Q: The target is DNA polymerase IV from Halolamina, possibly a single domain of it.

Target sequence: MEETGPEVEEEAAEATEHSPPVDEIKGIGPAYSERLAEIGIETVADLRGGDAAEIAERTTAPEGTVQKWIDRADDWD

Starting binder: SPEEREAERRLRAALADAEPLLEDLELDEDDAVELAALLYREYRERYGLEGEAMIRRVARAVARRLGFPEETIERIVERVARRLMQ

Predicted complex (target, then binder):
């Protein structure tokens, strides 16, 4: 049951196969997790690579809040 | 009046649409001002919510849902109105 492992079927994934989903970041609940997924941000690693202003605009979120999410992704582990 | 009842229905529908987003957020005042402005812009077109009175009603409802005390809510509302009416 403990298999939450990487998604090994991807052809050109960055390090996403080992990165936890974004909803593990404090402040990202189910609604914003879904909006992030719609723009291609599904994992902590994906969020690290994002631009706070762009993500905020595309997900209808405050830029300061998105920046905090990115900071938390950077500090993951 | 029928116009006022329709405006209230549109506002209520918009706020129900926003509820899942608001439920999970913990925002400071600056971010709450930004979010309320963002939501108003989206809802203005989607739900036909035009005018300064509606800006203020959306901002108040959002700030209240986010859990701010009444004094802070009124400050947020004024800041949102100022931001959107520039």
């Amino acid at each position: 049951m403990e298999e939450t492992g990487p998604e090994v079927e991807e052809e050109a994934a960055e390090a996403t196969e080992h990165s936890p989903p974004v909803d593990e970041i404090k402040g990202i609940g189910p609604a914003y997790s879904e909006r992030l997924a719609e723009i291609g941000i599904e994992t902590v690693a994906d969020l690290r690579g994002g631009d706070a202003a762009e993500i905020a605009e595309r997900t209808t979120a405050p830029e300061g809040t998105v920046q905090k999410w990115i900071d938390r992704a950077d500090d993951w582990d | 009046s029928p116009e006022e009842r329709e405006a209230e229905r549109r506002l209520r529908a918009a706020l129900a649409d926003a509820e899942p987003l608001l439920e999970d957020l913990e925002l400071d005042e600056d971010d709450a001002v930004e979010l309320a402005a963002l939501l108003y812009r989206e809802y203005r077109e989607r739900y036909g919510l035009e005018g300064e009175a509606m800006i203020r009603r959306v901002a108040r409802a959002v700030a209240r849902r986010l859990g701010f005390p009444e004094e802070t809510i009124e400050r947020i509302v004024e800041r949102v109105a100022r931001r959107l009416m520039q």

A: All structures and binding effects here are computed predictions, not experimental measurements.

Q: One variant changes the binder's L to I at position 27, L to M at 35 and L to Y at 39. These leucines respectively pack on target T65, pack on P62 and graze T60. Would this strengthen the modelled grip?

A: No, the predicted grip is far weaker, and the starting binder stays the running best. No reliable pose emerges, so the cause is unclear.

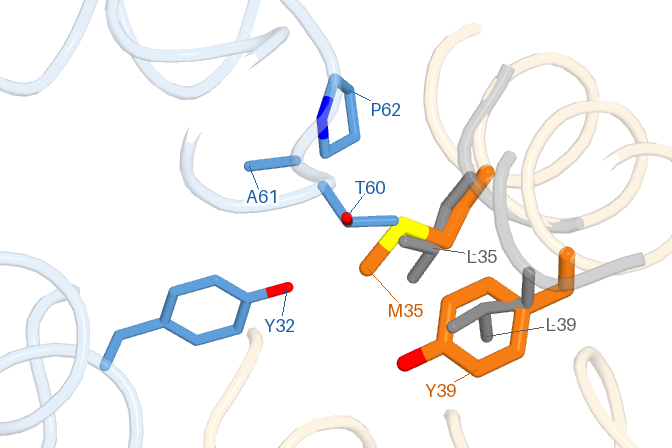
L35M and L39Y near target Y32, T60, A61 and P62, with old side chains gray, new ones orange and target residues blue. These views use one predicted model apiece and draw its polar contacts as dashes; the text follows the consensus of the predictions, so the two can differ.

Q: Is it predicted to bind better with L to K at position 38, E to N at 42 and V to Y at 58? L38 packs on target T60 and A61, E42 grazes target R35 and T60, and V58 has no steady contact.

A: Yes, predicted binding is better, and this becomes the running best. Binder K38 hydrogen-bonds to the target backbone at A56 and A61, and binder N42 to target T60, while Y58 stays clear. The new bonds plausibly outweigh contacts lost at target T65 and K68, though no mutation is isolated.

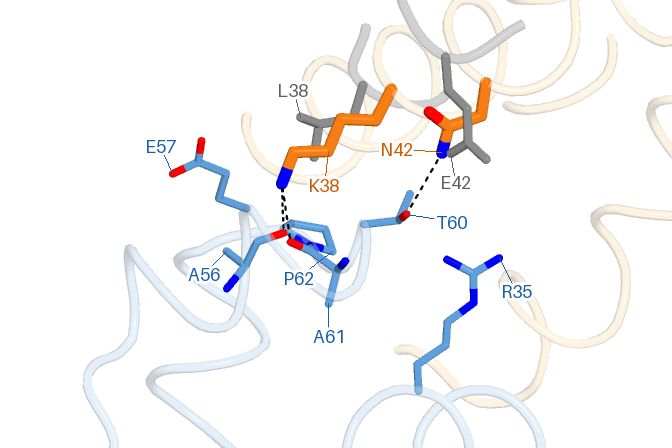
L38K and E42N near target A56, T60 and A61.

Q: Is L to D at position 39 with N to T at 42 expected to outperform the running best? L39 grazes target T60, and N42 hydrogen-bonds to it.

A: No, it is predicted to underperform. Neither new residue holds a contact, and binder L21 leaves target Y32 and R35. Those losses may explain it.

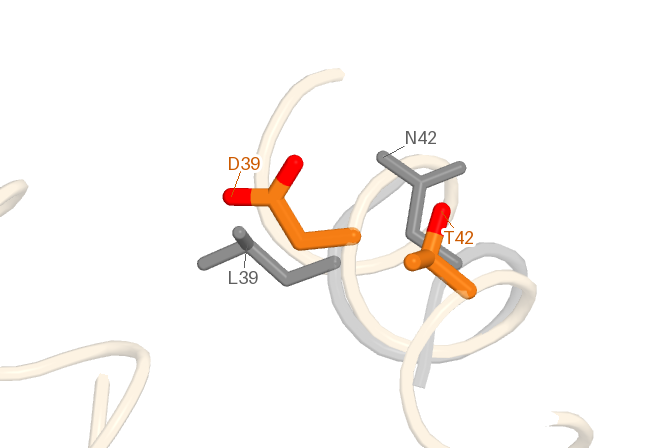
N42T and L39D, with the old binder laid onto the new pose.

Q: Would P to G at position 20, L to F at 25 and E to I at 34 strengthen the predicted grip? P20 brushes target A31, L25 packs on target Y32, and E34 packs on target P62 and hydrogen-bonds to the E63 backbone.

A: No, the modelled grip weakens greatly. Binder F25 misses the tyrosine, and I34 keeps the packing but has no polar group for the bond. Either could matter, as could glycine's flexibility.

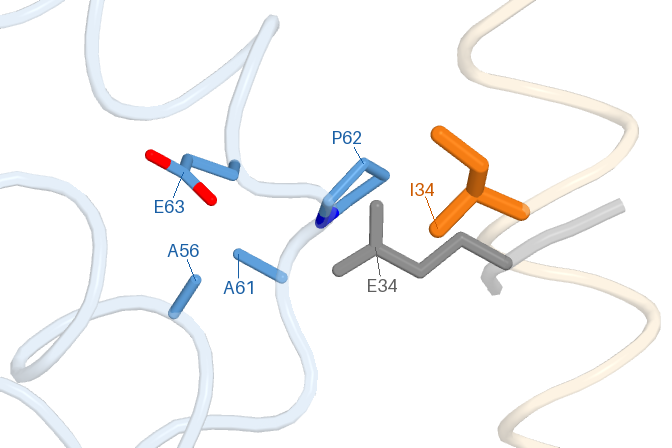
E34I near target P62 and E63.

Q: Is computed binding better with K to T at position 38, N to R at 42 and A to E at 53? K38 bonds to the target backbone, N42 to target T60, and A53 has no steady contact.

A: No, it is predicted to be far worse. Binder T38 loses both backbone bonds, probably being too short. Binder R42 keeps its bond but puts positive charge beside target R35, a likely repulsion.

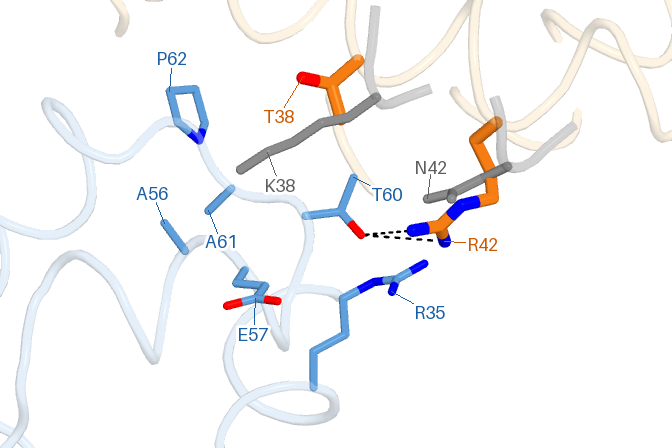
K38T and N42R near target R35, A56, T60 and A61.

Q: Is L to R at position 21 with K to E at 38 expected to outperform the running best? L21 packs on target Y32 and R35, and K38 bonds to the target's A56 and A61 backbone.

A: No, it falls far behind in the predictions. The pose changes, with binder R21 on target T60 through P62 and binder E38 bonded to the target's G64 backbone. Both original anchors seem lost: glutamate cannot donate hydrogen bonds as lysine does.

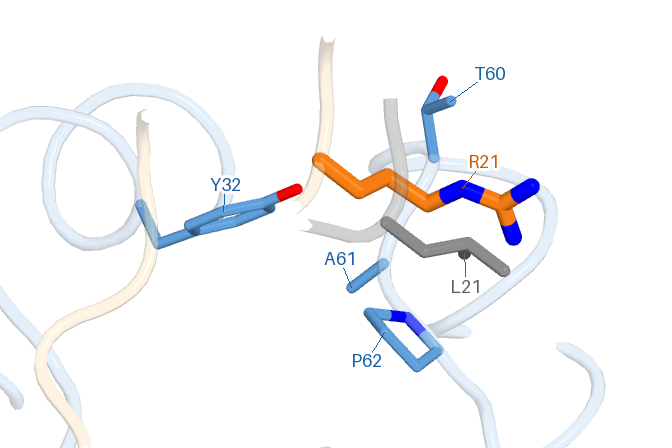
L21R near target Y32, T60, A61 and P62, with the old binder laid onto the new pose.

Q: Would L to Q at position 35 strengthen the predicted grip? The leucine packs on target P62.

A: No, the computed grip weakens. Glutamine keeps that packing and adds hydrogen bonds to target Y32 and the T60 backbone. However, binder N42 loses its bond and binder E26 its salt bridge to target R72, which may offset the gains.

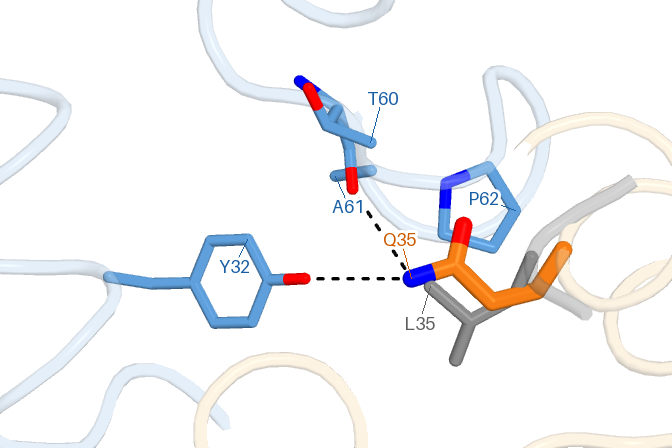
L35Q near target Y32, T60 and P62.

Q: Is it expected to bind better with D to S at position 24, a loop residue that only brushes target G27?

A: Yes, it is predicted to bind better and becomes the running best. Serine also just brushes that glycine, but binder D31 regains a salt bridge to target K68. Perhaps one less negative charge lets this acidic loop settle better.

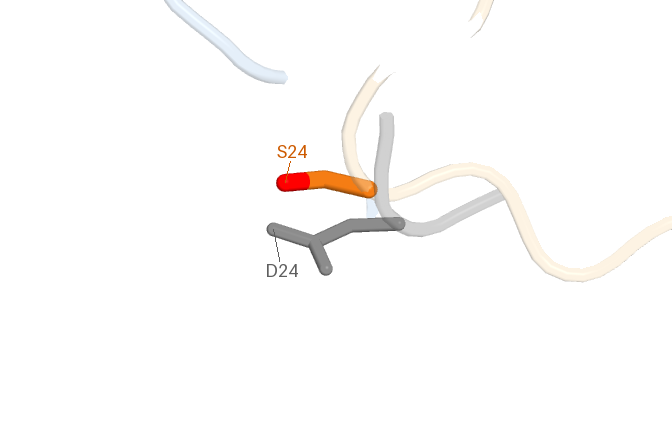
D24S in close-up.

Q: Is L to Q at position 35, with R to L at 64 and F to Y at 68, expected to outperform the running best? L35 packs on target P62, and the other two have no steady contact.

A: No, it is predicted to underperform by a wide margin. Binder Q35 bonds to target Y32 but not T60. The other two still sit clear of the target, so the contacts hardly explain a drop this large.

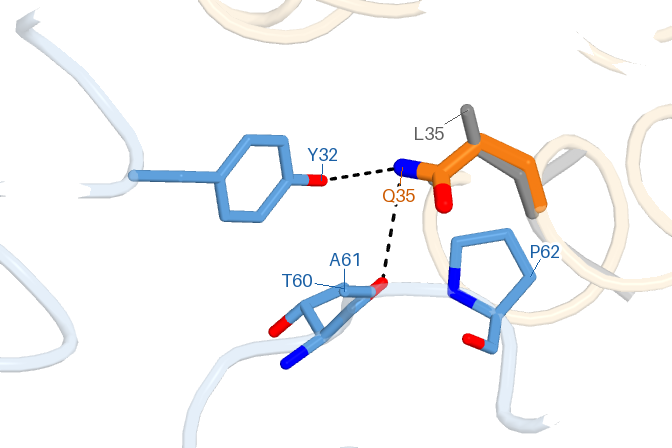
L35Q beside target Y32, T60 and P62.

Q: Would E to R at position 26, D to N at 31 and E to A at 34 strengthen the modelled grip? E26 salt-bridges to target K26, D31 bonds to target T65 and K68, and E34 to the target's E63 backbone.

A: No, the predicted grip is much weaker, with no dependable pose. Removing three acids, two of them paired with target lysines, probably spoils the charge match.

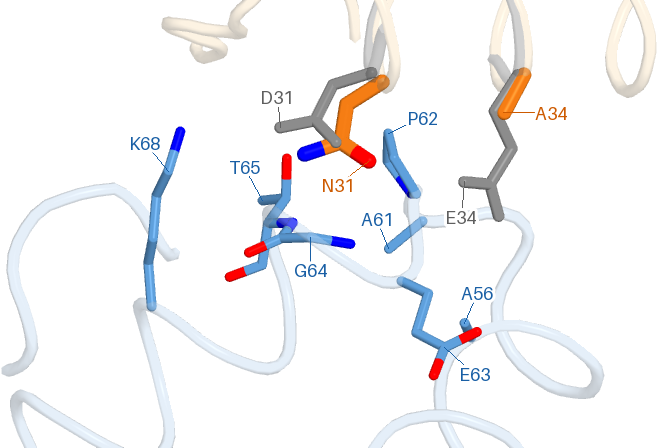
D31N and E34A near target P62, E63, T65 and K68, with the variant laid onto the earlier design's pose.

Q: Is modelled binding better with L to F at position 22 and L to Q at 35? L22 has no steady contact, and L35 packs on target P62.

A: Yes, predicted binding improves, making this the running best. Binder Q35 bonds to target Y32 and the T60 backbone, while binder E23 gains packing on target P30 and binder D28 a salt bridge to target K68. F22 stays clear of the target but may adjust the binder's shape. Since Q35 alone did worse before S24 arrived, its value seems to depend on context.

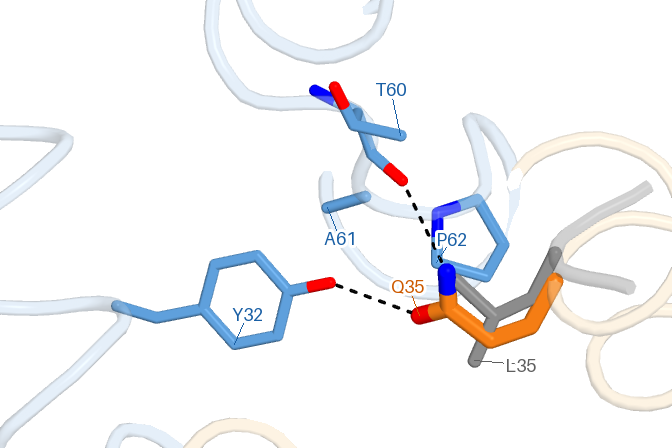
L35Q among target Y32, T60 and P62.

Q: Is L to Y at position 21 with D to Y at 31 expected to outperform the running best? L21 packs on target Y32 and R35, and D31 nestles against target P62, G64, T65 and K68.

A: No, it is predicted to underperform badly, without a trustworthy pose. Tyrosine is probably too bulky for position 31, and it lacks the charge for the salt bridge, though position 21 may contribute.

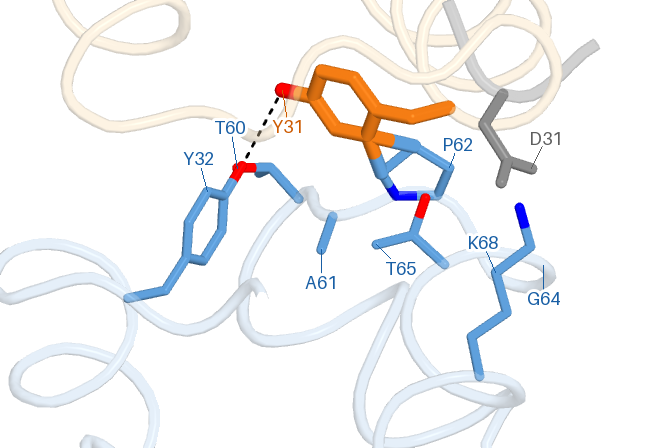
D31Y near target P62, G64, T65 and K68.

Q: Would S to D at position 24, L to Q at 27 and E to D at 34 strengthen the computed grip? S24 skims target G27 through G29, L27 packs on target P62 and T65, and E34 bonds to the target's E63 backbone.

A: No, the modelled grip weakens. Binder Q27 trades its packing for a hydrogen bond to target T65, and the shorter binder D34 loses its backbone bond. Restoring D24 also undoes an earlier gain, so all three may contribute.

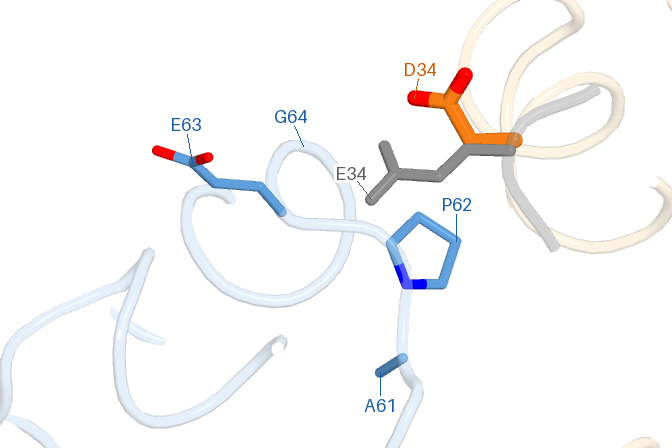
E34D near target P62 and E63.

Q: Is it predicted to bind better with E to Y at position 26 and K to R at 38? E26 touches target K26 and salt-bridges to R72, and K38 bonds to the target backbone.

A: No, the prediction is far worse, and no pose is convincing. Tyrosine cannot form the salt bridge, and arginine's broader tip may not fit where lysine's does.

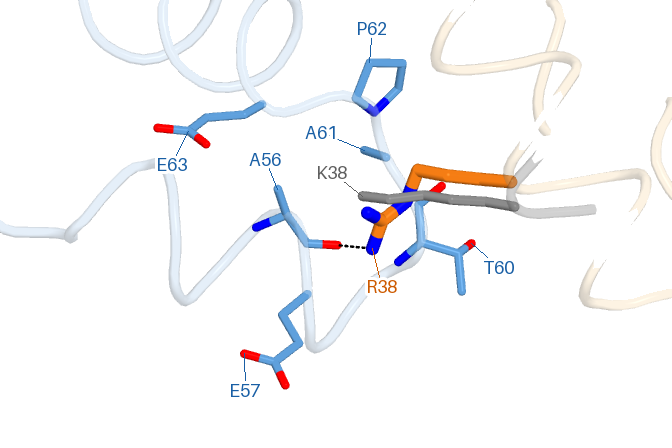
K38R near target A56, T60 and A61.

Q: Is L to V at position 21 with E to N at 23 expected to outperform the running best? L21 packs on target Y32 and R35, and E23 on target P30.

A: No, it trails far behind in the predictions, with no reliable pose. Both side chains are shorter and may fail to reach their partners.

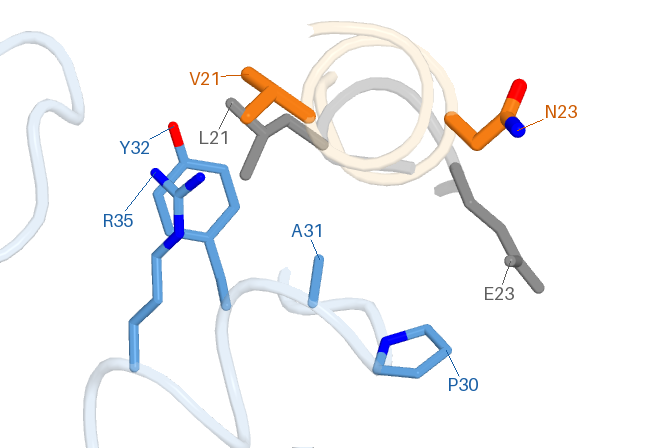
L21V and E23N near target P30, A31, Y32 and R35.

Q: Would L to W at position 27, which packs on target P62 and T65, strengthen the predicted grip?

A: No, the computed grip weakens sharply. Tryptophan keeps only the proline contact, and binder E23, L25 and D31 each lose an interaction. The large ring seems to displace the loop.

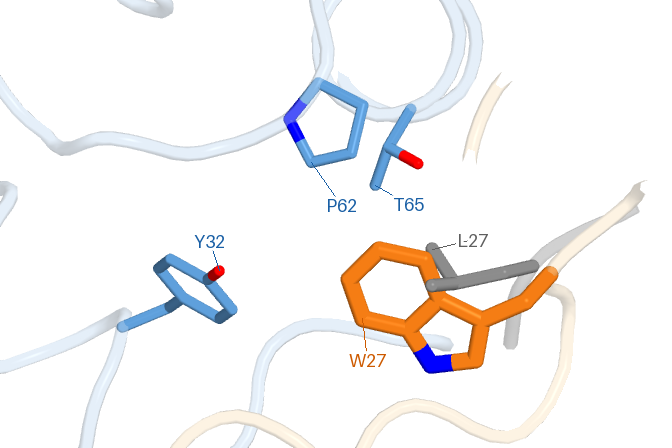
L27W near target Y32, P62 and T65.

Q: Is computed binding better with E to L at position 23, which packs on target P30?

A: No, it is predicted to be far worse. Leucine makes no steady contact, and binder E26 loses target K26 and R72. Glutamate may help position the loop.

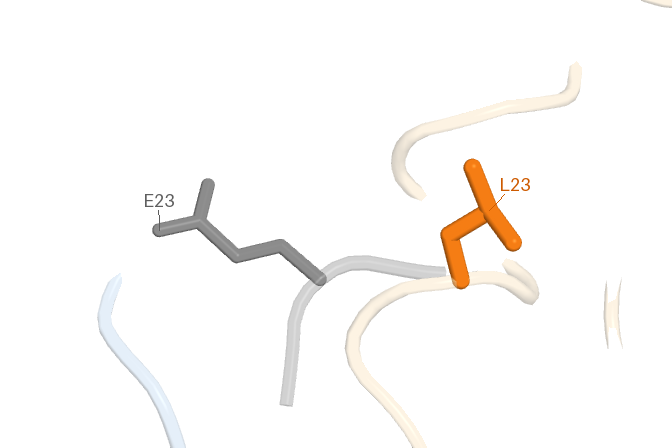
E23L, with the old binder laid onto the new pose.

Q: Is E to Q at position 23 with L to K at 25 expected to outperform the running best? They pack on target P30 and Y32 respectively.

A: No, it is predicted to underperform greatly. Binder Q23 only grazes the target, K25 loses the tyrosine, and binder D28 loses its salt bridge. A hydrophobic contact and the loop's negative charge may both be missed.

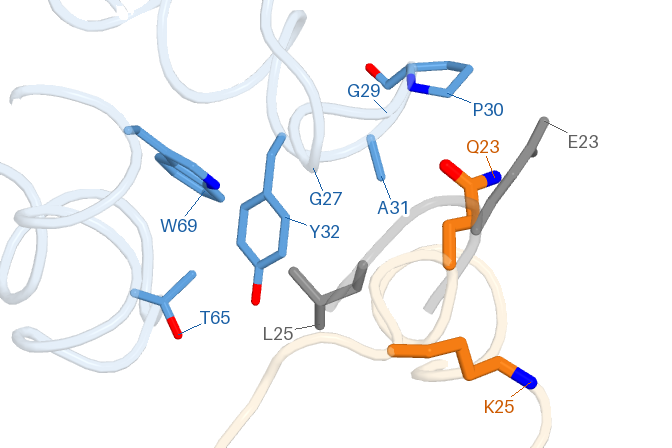
E23Q and L25K near target P30, A31 and Y32.

Q: Would L to Y at position 27, which packs on target P62 and T65, strengthen the modelled grip?

A: No, the predicted grip is much weaker. Tyrosine keeps both contacts, though binder E23 leaves target P30. The contacts explain little, but as with tryptophan, a ring may fit poorly here.

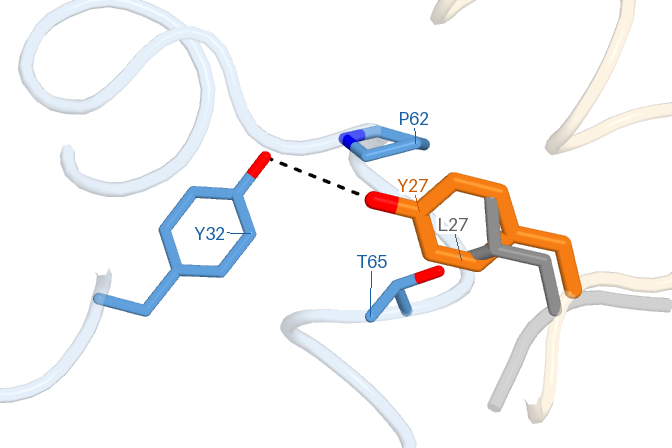
L27Y near target Y32, P62 and T65.

Q: Which design is best overall?

A: The one carrying L22F, D24S, L35Q, L38K, E42N and V58Y. It is predicted to bind far better than the start, with a confidently modelled interface.

Final binder: SPEEREAERRLRAALADAEPLFESLELDEDDAVEQAAKLYRNYRERYGLEGEAMIRRYARAVARRLGFPEETIERIVERVARRLMQ

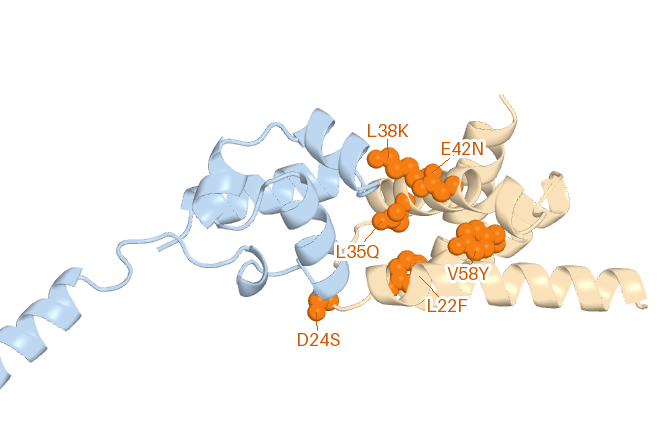
The final complex, with the target pale blue, the binder pale orange and side chains that differ from the start as orange spheres.

Q: What does this target want from a binder?

A: The predictions favor leucines at binder positions 21 and 25 against target Y32, and at 27 against target P62 and T65. They favor acids at binder 26, 28 and 31, facing target R72 and K68, and glutamate at binder 23 against target P30. Long polar side chains suit the target's exposed backbone: binder E34 reaches target E63, and binder K38 reaches target A56 and A61. Serine beats aspartate at binder 24, while Q35 appears in an improved design only alongside F22 and S24.

They disfavor aromatic rings at binder 27 and leucine at 23. Less certainly, since these mutations come in groups, they argue against removing the interface acids, shortening positions 21, 34 or 38, adding bulk at 31, and placing positive charge beside target R35.